# Editing a minibinder against a USP8-like protein

The target is a sequence from ubiquitin carboxyl-terminal hydrolase 8-like (USP8-like) of Euteleostomi: MPAVSSGVKDLYLSTNLGDLNKKAEVKPDKINTKSYVQSACKIFKAAEECRLDGDEEKAYVLYMKYLTVYDLIKKRPDFKQQQEFFLSLLGPTSFKKAIEEAEKLSESLKLRYEEVEVRKKLEEKERQEEKKRREDKVEKDGGRASPKGGKEIKKVKEQKELKNGPSIGEDGNQQTD

The starting binder has 79 residues: QEEEEEEEELEIRLLRALIRRYGLNLRGEGMRALYRRALAILERALENGEALTEEDEEIVDQALEAFRENALEYAEEEQ

Folding the sequences together gives this model.
Amino acid sequence: MPAVSSGVKDLYLSTNLGDLNKKAEVKPDKINTKSYVQSACKIFKAAEECRLDGDEEKAYVLYMKYLTVYDLIKKRPDFKQQQEFFLSLLGPTSFKKAIEEAEKLSESLKLRYEEVEVRKKLEEKERQEEKKRREDKVEKDGGRASPKGGKEIKKVKEQKELKNGPSIGEDGNQQTD
Amino acid sequence: QEEEEEEEELEIRLLRALIRRYGLNLRGEGMRALYRRALAILERALENGEALTEEDEEIVDQALEAFRENALEYAEEEQ
Repeated sequence: MPAVSSGVKDLYLSTNLGDLNKKAEVKPDKINTKSYVQSACKIFKAAEECRLDGDEEKAYVLYMKYLTVYDLIKKRPDFKQQQEFFLSLLGPTSFKKAIEEAEKLSESLKLRYEEVEVRKKLEEKERQEEKKRREDKVEKDGGRASPKGGKEIKKVKEQKELKNGPSIGEDGNQQTD
Repeated sequence: QEEEEEEEELEIRLLRALIRRYGLNLRGEGMRALYRRALAILERALENGEALTEEDEEIVDQALEAFRENALEYAEEEQ
């Protein structure tokens, strides 16, 4: 693939899109509608900041939280009665932006999680083939083991890049407070 | 006119995003069948540039409510 400086952070928050979607859940609550709207504004701003910072996982979670909150409050009678007011607080273009970005991020993350899974399966296969060669070598006293597991696995350099973006302490759970 | 059509499209896209969010974690064939039905409704409306009928809106709304309850039960089981 092209060696373009993307600024996209390595995956760190989840291993699959299903688990990532669980992090976007918003529990129903008796919080008043204005407070939900204010929280949604903060969530959207945080999502935008994460997107610009290249943190696709956190941005996706925050955009989906925003959309979930919006869906929950739009059904409330007081929201409907003051719809223009609440929509002006949220920003009329933020809803469109959140949908567009969530769609893009969903597709990107689906592919990225799939790529990681394929790579993990290849590494597991190589590890088992190496274990088998060591067992065969010990039994045969230095006979040559098959060199089949050594060809393509040298491409695991990406493991170091997973450590370059450790924003663990500020991720989603504490910001929803 | 174009503004109203865009708002309808965005609402359908919202519903699709929420439906897809849950679809990866649904349990049971009944829930998965409901997911496929709700998604098909939304995808058809987007392809045809049409608003949802009241019947279709009800099906999608019921699906979302069911999926939200399912997701909450799933989260509690992991506790």

The site is mostly helical. It combines nonpolar target residues, including Met64, Leu67, Phe95 and Ile99, with charged ones such as Glu25, Asp71, Lys74, Lys96 and Glu103. The binder meets it with helix 1, the following loop and part of helix 3.

All structures and all verdicts on binding here come from computation, not measurement. Each design is made from, and compared with, the best so far, called the incumbent. Edits always refer to the binder.

## Design 1: p.Leu14Met and p.Ala17Leu

Both edits lie in helix 1. Binder Leu14 rests against target Leu67, Tyr70 and Phe95, while Ala17 only grazes target Met64.

The pair is predicted to bind better than the start, making this the incumbent. Met14 keeps the old contacts and adds target Ile99, and Leu17 reaches target Met64, Ile99, Ala102 and Glu103. Fuller coverage of the nonpolar patch probably outweighs a new, close approach of like charges between binder Asp61 and target Asp71. Neither edit can be credited alone.

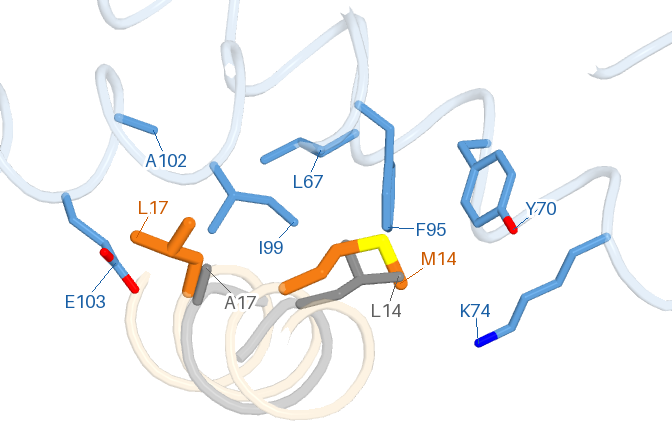
The p.Leu14Met and p.Ala17Leu edits, with old side chains gray, new ones orange and target residues, including Leu67, Phe95 and Ile99, blue. Each close-up shows one of several predicted models, with close polar atoms joined by dashes; the text follows the consensus of the predictions, so the two can differ.

## Design 2: p.Arg13Asn

Binder Arg13, in helix 1, lies against target Ile99 and forms a salt bridge with target Glu103.

Predicted affinity is far lower with asparagine, and the incumbent stays. Asn13 hardly reaches either partner, and binder Arg21 loses its packing against target Glu25. A short, neutral side chain apparently replaces neither arginine's long hydrocarbon stem nor its charged tip.

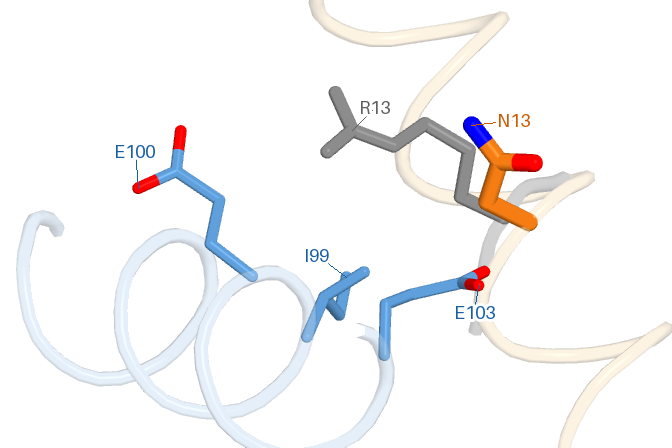
The p.Arg13Asn edit beside target Ile99, Glu100 and Glu103.

## Design 3: p.Leu17Tyr

Binder Leu17 nestles among target Met64, Ile99, Ala102 and Glu103. This edit substitutes a larger, aromatic side chain.

By the model, the design is much less likely to bind, so leucine remains. The variant cannot be placed reliably, leaving no contacts to interpret. One plausible reason is that a rigid ring with a polar hydroxyl does not fit the space leucine fills.

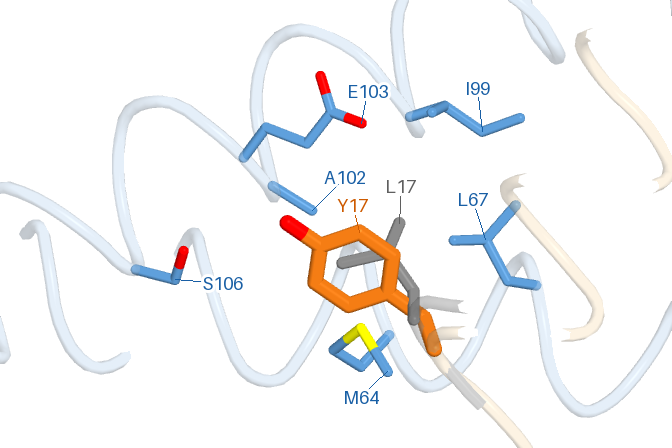
The p.Leu17Tyr edit among target Met64, Leu67, Ile99, Ala102 and Glu103.

## Design 4: p.Arg13Tyr

Tyrosine now replaces the binder arginine that spans target Ile99 and Glu103.

The design scores below the incumbent and is dropped, though the loss is smaller than with asparagine. Tyr13 makes only glancing contact with both partners. Elsewhere, binder Arg21 again loses packing against target Glu25, while binder Leu72 picks up target Lys27. Together, the two substitutions suggest that position 13 needs flexible reach and positive charge, which bulk alone cannot supply.

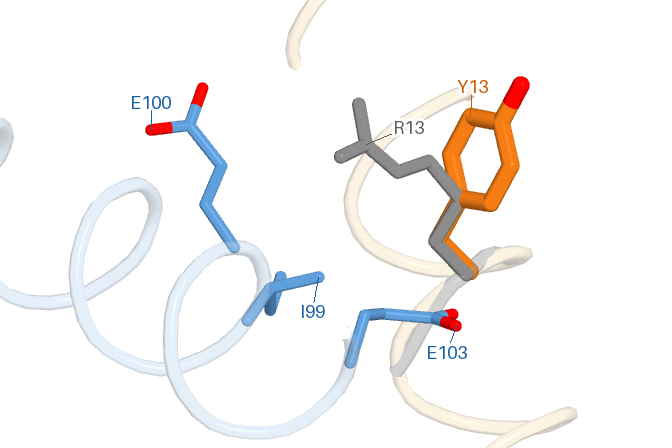
The p.Arg13Tyr edit with target Ile99, Glu100 and Glu103.

## Design 5: p.Asn25His

In the loop after helix 1, binder Asn25 hydrogen-bonds to the backbone of target Gly18 and lies against Gly18 and Lys22.

Predicted binding is about the same, and the edit is not kept. His25 preserves these interactions, probably because its ring can also donate a hydrogen bond. Nearby changes run both ways: binder Arg21 gains a hydrogen bond to target Thr68, for example, while binder Leu24 loses contact with target Leu17.

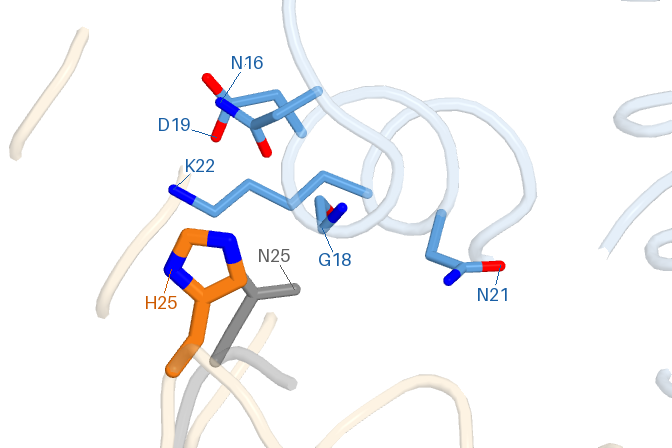
The p.Asn25His edit near target Gly18, Asn21 and Lys22.

## Design 6: p.Leu18Ile

Binder Leu18, in helix 1, touches target Leu67 and Asp71. Isoleucine is the same size but branches closer to the backbone.

The design scores level with the incumbent, which stands. Ile18 keeps target Asp71 but loses Leu67, and binder Asp61 no longer crowds Asp71. These small changes may offset each other, or neither may matter much.

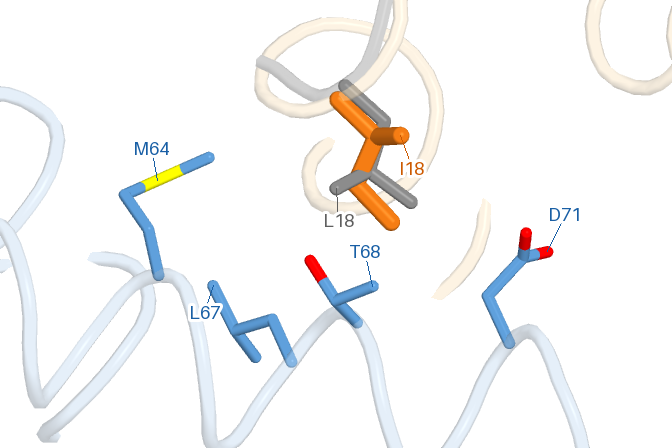
The p.Leu18Ile edit facing target Met64, Leu67, Thr68 and Asp71.

## Design 7: p.Arg21Met

Late in helix 1, binder Arg21 lies across target Asn21, Ala24, Glu25 and Met64. It also forms a salt bridge with target Glu25 and a hydrogen bond to the backbone of target Asn21.

Predicted affinity is higher with methionine, and this becomes the incumbent. Met21 packs against the same residues and hydrogen-bonds to target Asn21 through its own backbone. The salt bridge goes, as does binder Tyr22's hydrogen bond to target Glu25. Methionine may suit this partly nonpolar spot because it preserves the packing without the cost of stripping water from a charge.

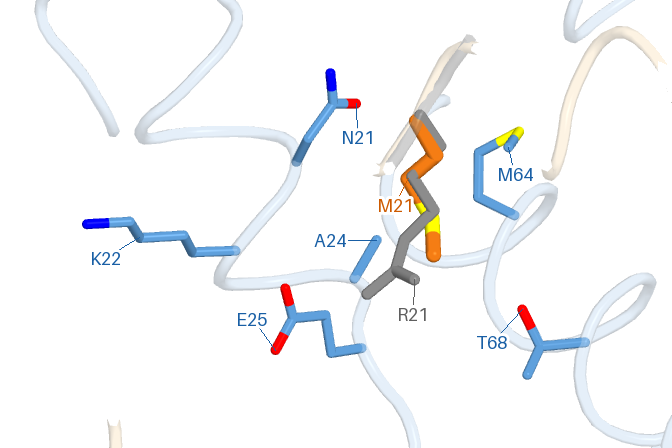
The p.Arg21Met edit amid target Asn21, Ala24, Glu25 and Met64.

## Design 8: p.Leu64Ala

Binder Leu64, in helix 3, only brushes target Asp71.

Trimming it is expected to hurt binding, so leucine stays. Ala64 has no lasting target contact, and binder Asp61 no longer sits close to target Asp71, but neither change explains the decline. However, binder Met21 loses target Ala24 and binder Tyr22 loses target Glu25, hinting that Leu64 helps hold helix 1 in position.

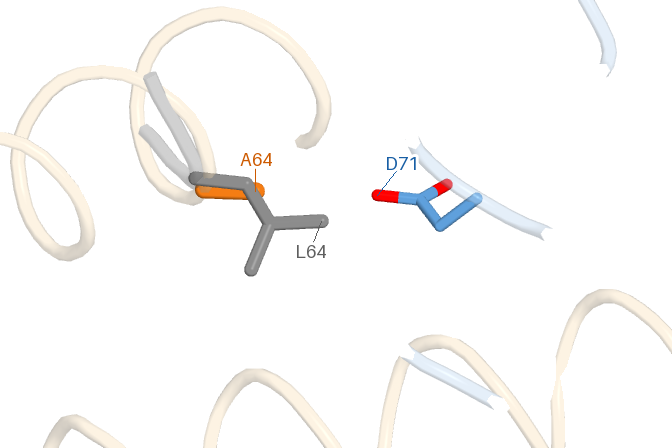
The p.Leu64Ala edit near target Asp71.

## Design 9: p.Leu15Glu and p.Glu57Gln

Binder Leu15, in helix 1, skims target Asp71 and Lys74. Binder Glu57, in helix 3, forms a salt bridge with target Lys75.

The pair is predicted to bind about as well as the incumbent and is set aside. Glu15 pairs with target Lys74 but also approaches the like-charged Asp71, while Gln57 loses steady contact. Binder Met21 slips off target Ala24, and the Asp61 repulsion eases. Gains and losses may simply cancel.

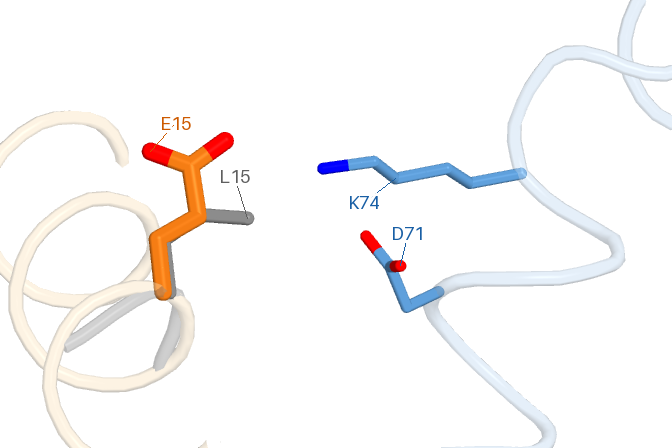
The p.Leu15Glu edit beside target Asp71 and Lys74.

## Design 10: p.Leu34Arg

Binder Leu34 sits in helix 2 and has no consistent contact with the target.

Arginine is expected neither to help nor to hurt, and the incumbent holds. Arg34 also stays clear of the target, so its charge presumably has nothing there to act on.

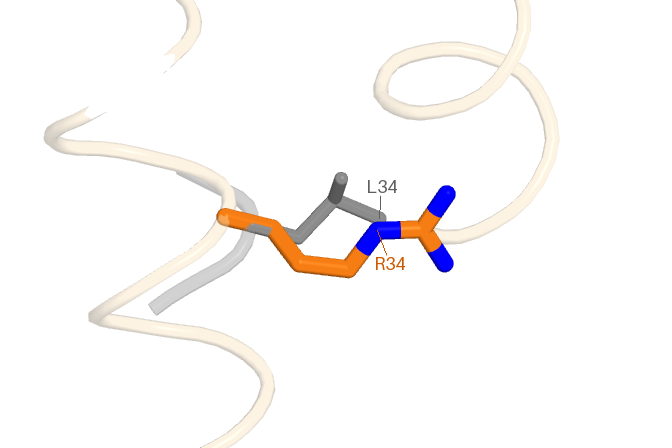
The p.Leu34Arg edit, with no target residue near enough to draw.

## Design 11: p.Glu58Arg

This edit reverses the charge of binder Glu58, a helix 3 residue without a stable target partner.

Predicted affinity barely moves, so glutamate remains. Arg58 finds no partner either, which probably explains the tolerance. A salt bridge appears between binder Glu78 and target Lys22, without evident benefit.

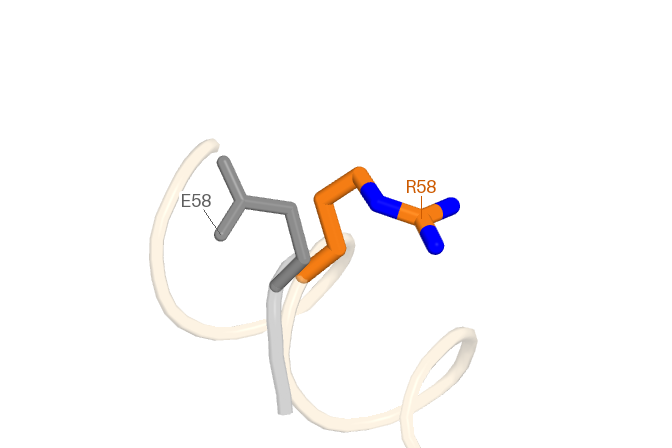
The p.Glu58Arg edit, too far from the target for any of its residues to be drawn.

## Design 12: p.Glu8Gln and p.Leu72Glu

Binder Glu8, in helix 1, makes no steady target contact. Binder Leu72, in helix 3, leans on target Lys27 and Pro28.

By the model, this design is about as likely to bind as the incumbent, and neither edit is adopted. Gln8 remains out of contact, and Glu72 only grazes the two target loop residues. Packing at this edge seems to contribute little.

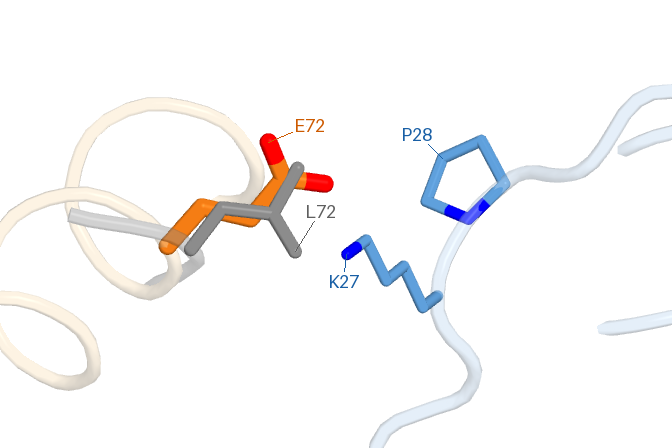
The p.Leu72Glu edit next to target Lys27 and Pro28.

## Design 13: p.Ala75Arg

Binder Ala75, late in helix 3, has no regular contact with the target.

The design scores on a par with the incumbent and is not carried forward. Arg75 does form a salt bridge with target Glu25 and a hydrogen bond to the backbone of target Lys22. Such peripheral polar contacts may gain little because water competes for the same groups.

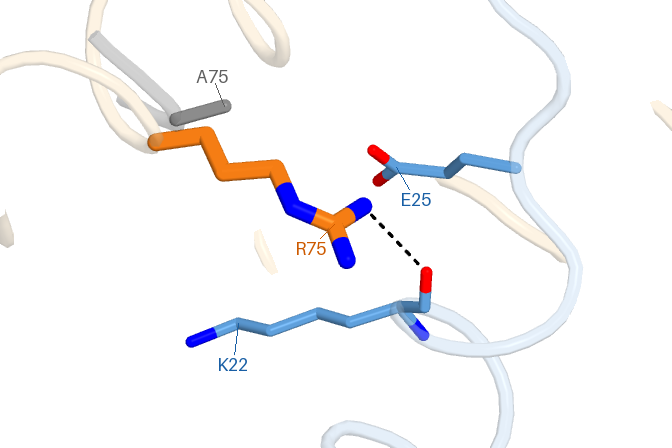
The p.Ala75Arg edit near target Lys22 and Glu25.

## Design 14: p.Glu57Gln and p.Ala75Arg

Two helix 3 edits are combined, replacing binder Glu57, the partner of target Lys75, and the noncontacting binder Ala75.

Predicted binding is essentially unchanged, as is the incumbent. Neither new residue holds a target contact, and binder Asp61 no longer crowds target Asp71. The Arg75 interactions of design 13 do not recur, suggesting that they are fragile.

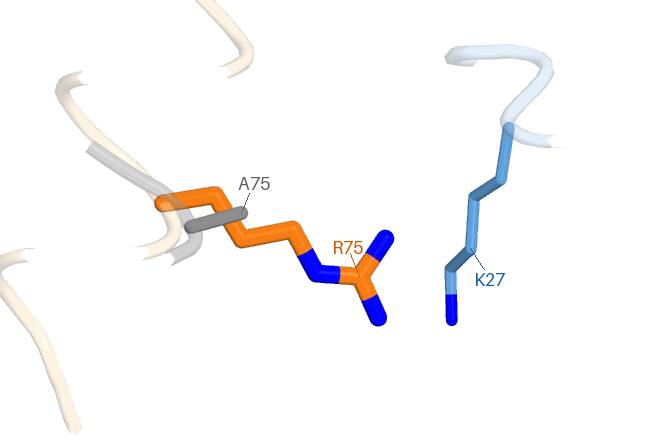
The p.Ala75Arg edit with target Lys27.

## Design 15: p.Arg16Gln and p.Glu57Lys

Both original binder residues form salt bridges: Arg16, in helix 1, with target Glu103, and Glu57 with target Lys75.

The model finds little difference, and the incumbent is retained. Both bridges vanish, and binder Arg68 comes close to the like-charged target Lys75. Arg16 thus seems far more dispensable than Arg13, perhaps because Arg13 both pairs with target Glu103 and covers Ile99.

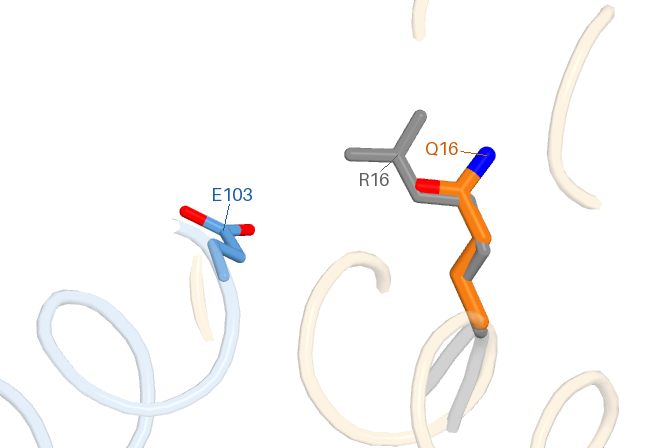
The p.Arg16Gln edit beside target Glu103.

## Design 16: p.Leu15Lys and p.Glu57Gln

Lysine replaces binder Leu15, which lightly touches target Asp71 and Lys74, and glutamine replaces the Glu57 that pairs with target Lys75.

Predicted affinity is similar, so neither edit is kept. Lys15 forms a salt bridge with target Asp71 but sits near the positive Lys74 and Lys75. Gln57 loses its partner, while binder Met14 gains contact with target Asp71. As in design 9, a charge at position 15 meets both attraction and repulsion, which may leave no net gain.

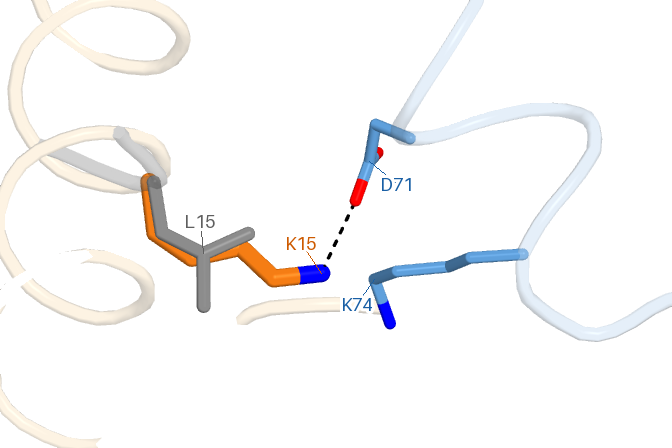
The p.Leu15Lys edit near target Asp71 and Lys74.

## The final design

The best overall is design 7, carrying p.Leu14Met, p.Ala17Leu and p.Arg21Met: QEEEEEEEELEIRMLRLLIRMYGLNLRGEGMRALYRRALAILERALENGEALTEEDEEIVDQALEAFRENALEYAEEEQ

It is predicted to bind far better than the start, and its interface is modelled with confidence.

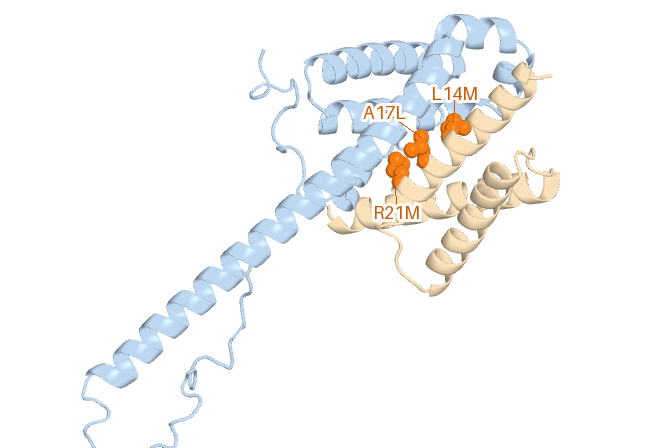
The final complex, with the target pale blue, the binder pale orange and the side chains that differ from the start as orange spheres.

## What this target wants

The predictions favor a nonpolar stripe along binder helix 1. Met14 and Leu17, introduced together, cover the target patch around Met64, Leu67, Phe95 and Ile99, flanked by binder Leu10 and Leu18. Met21 extends the stripe toward target Ala24 and is preferred to arginine despite a lost salt bridge.

They also favor a long, positive side chain at binder position 13 to span target Ile99 and Glu103, and leucine over alanine at binder position 64, probably for support. Binder position 18 accepts leucine or isoleucine, and position 25 accepts asparagine or histidine, both hydrogen-bonding to target Gly18.

The edits to avoid, by the model, are tyrosine at binder position 17, asparagine or tyrosine at 13, and alanine at 64. Rearranging charges around the rim or away from the site brings little predicted gain.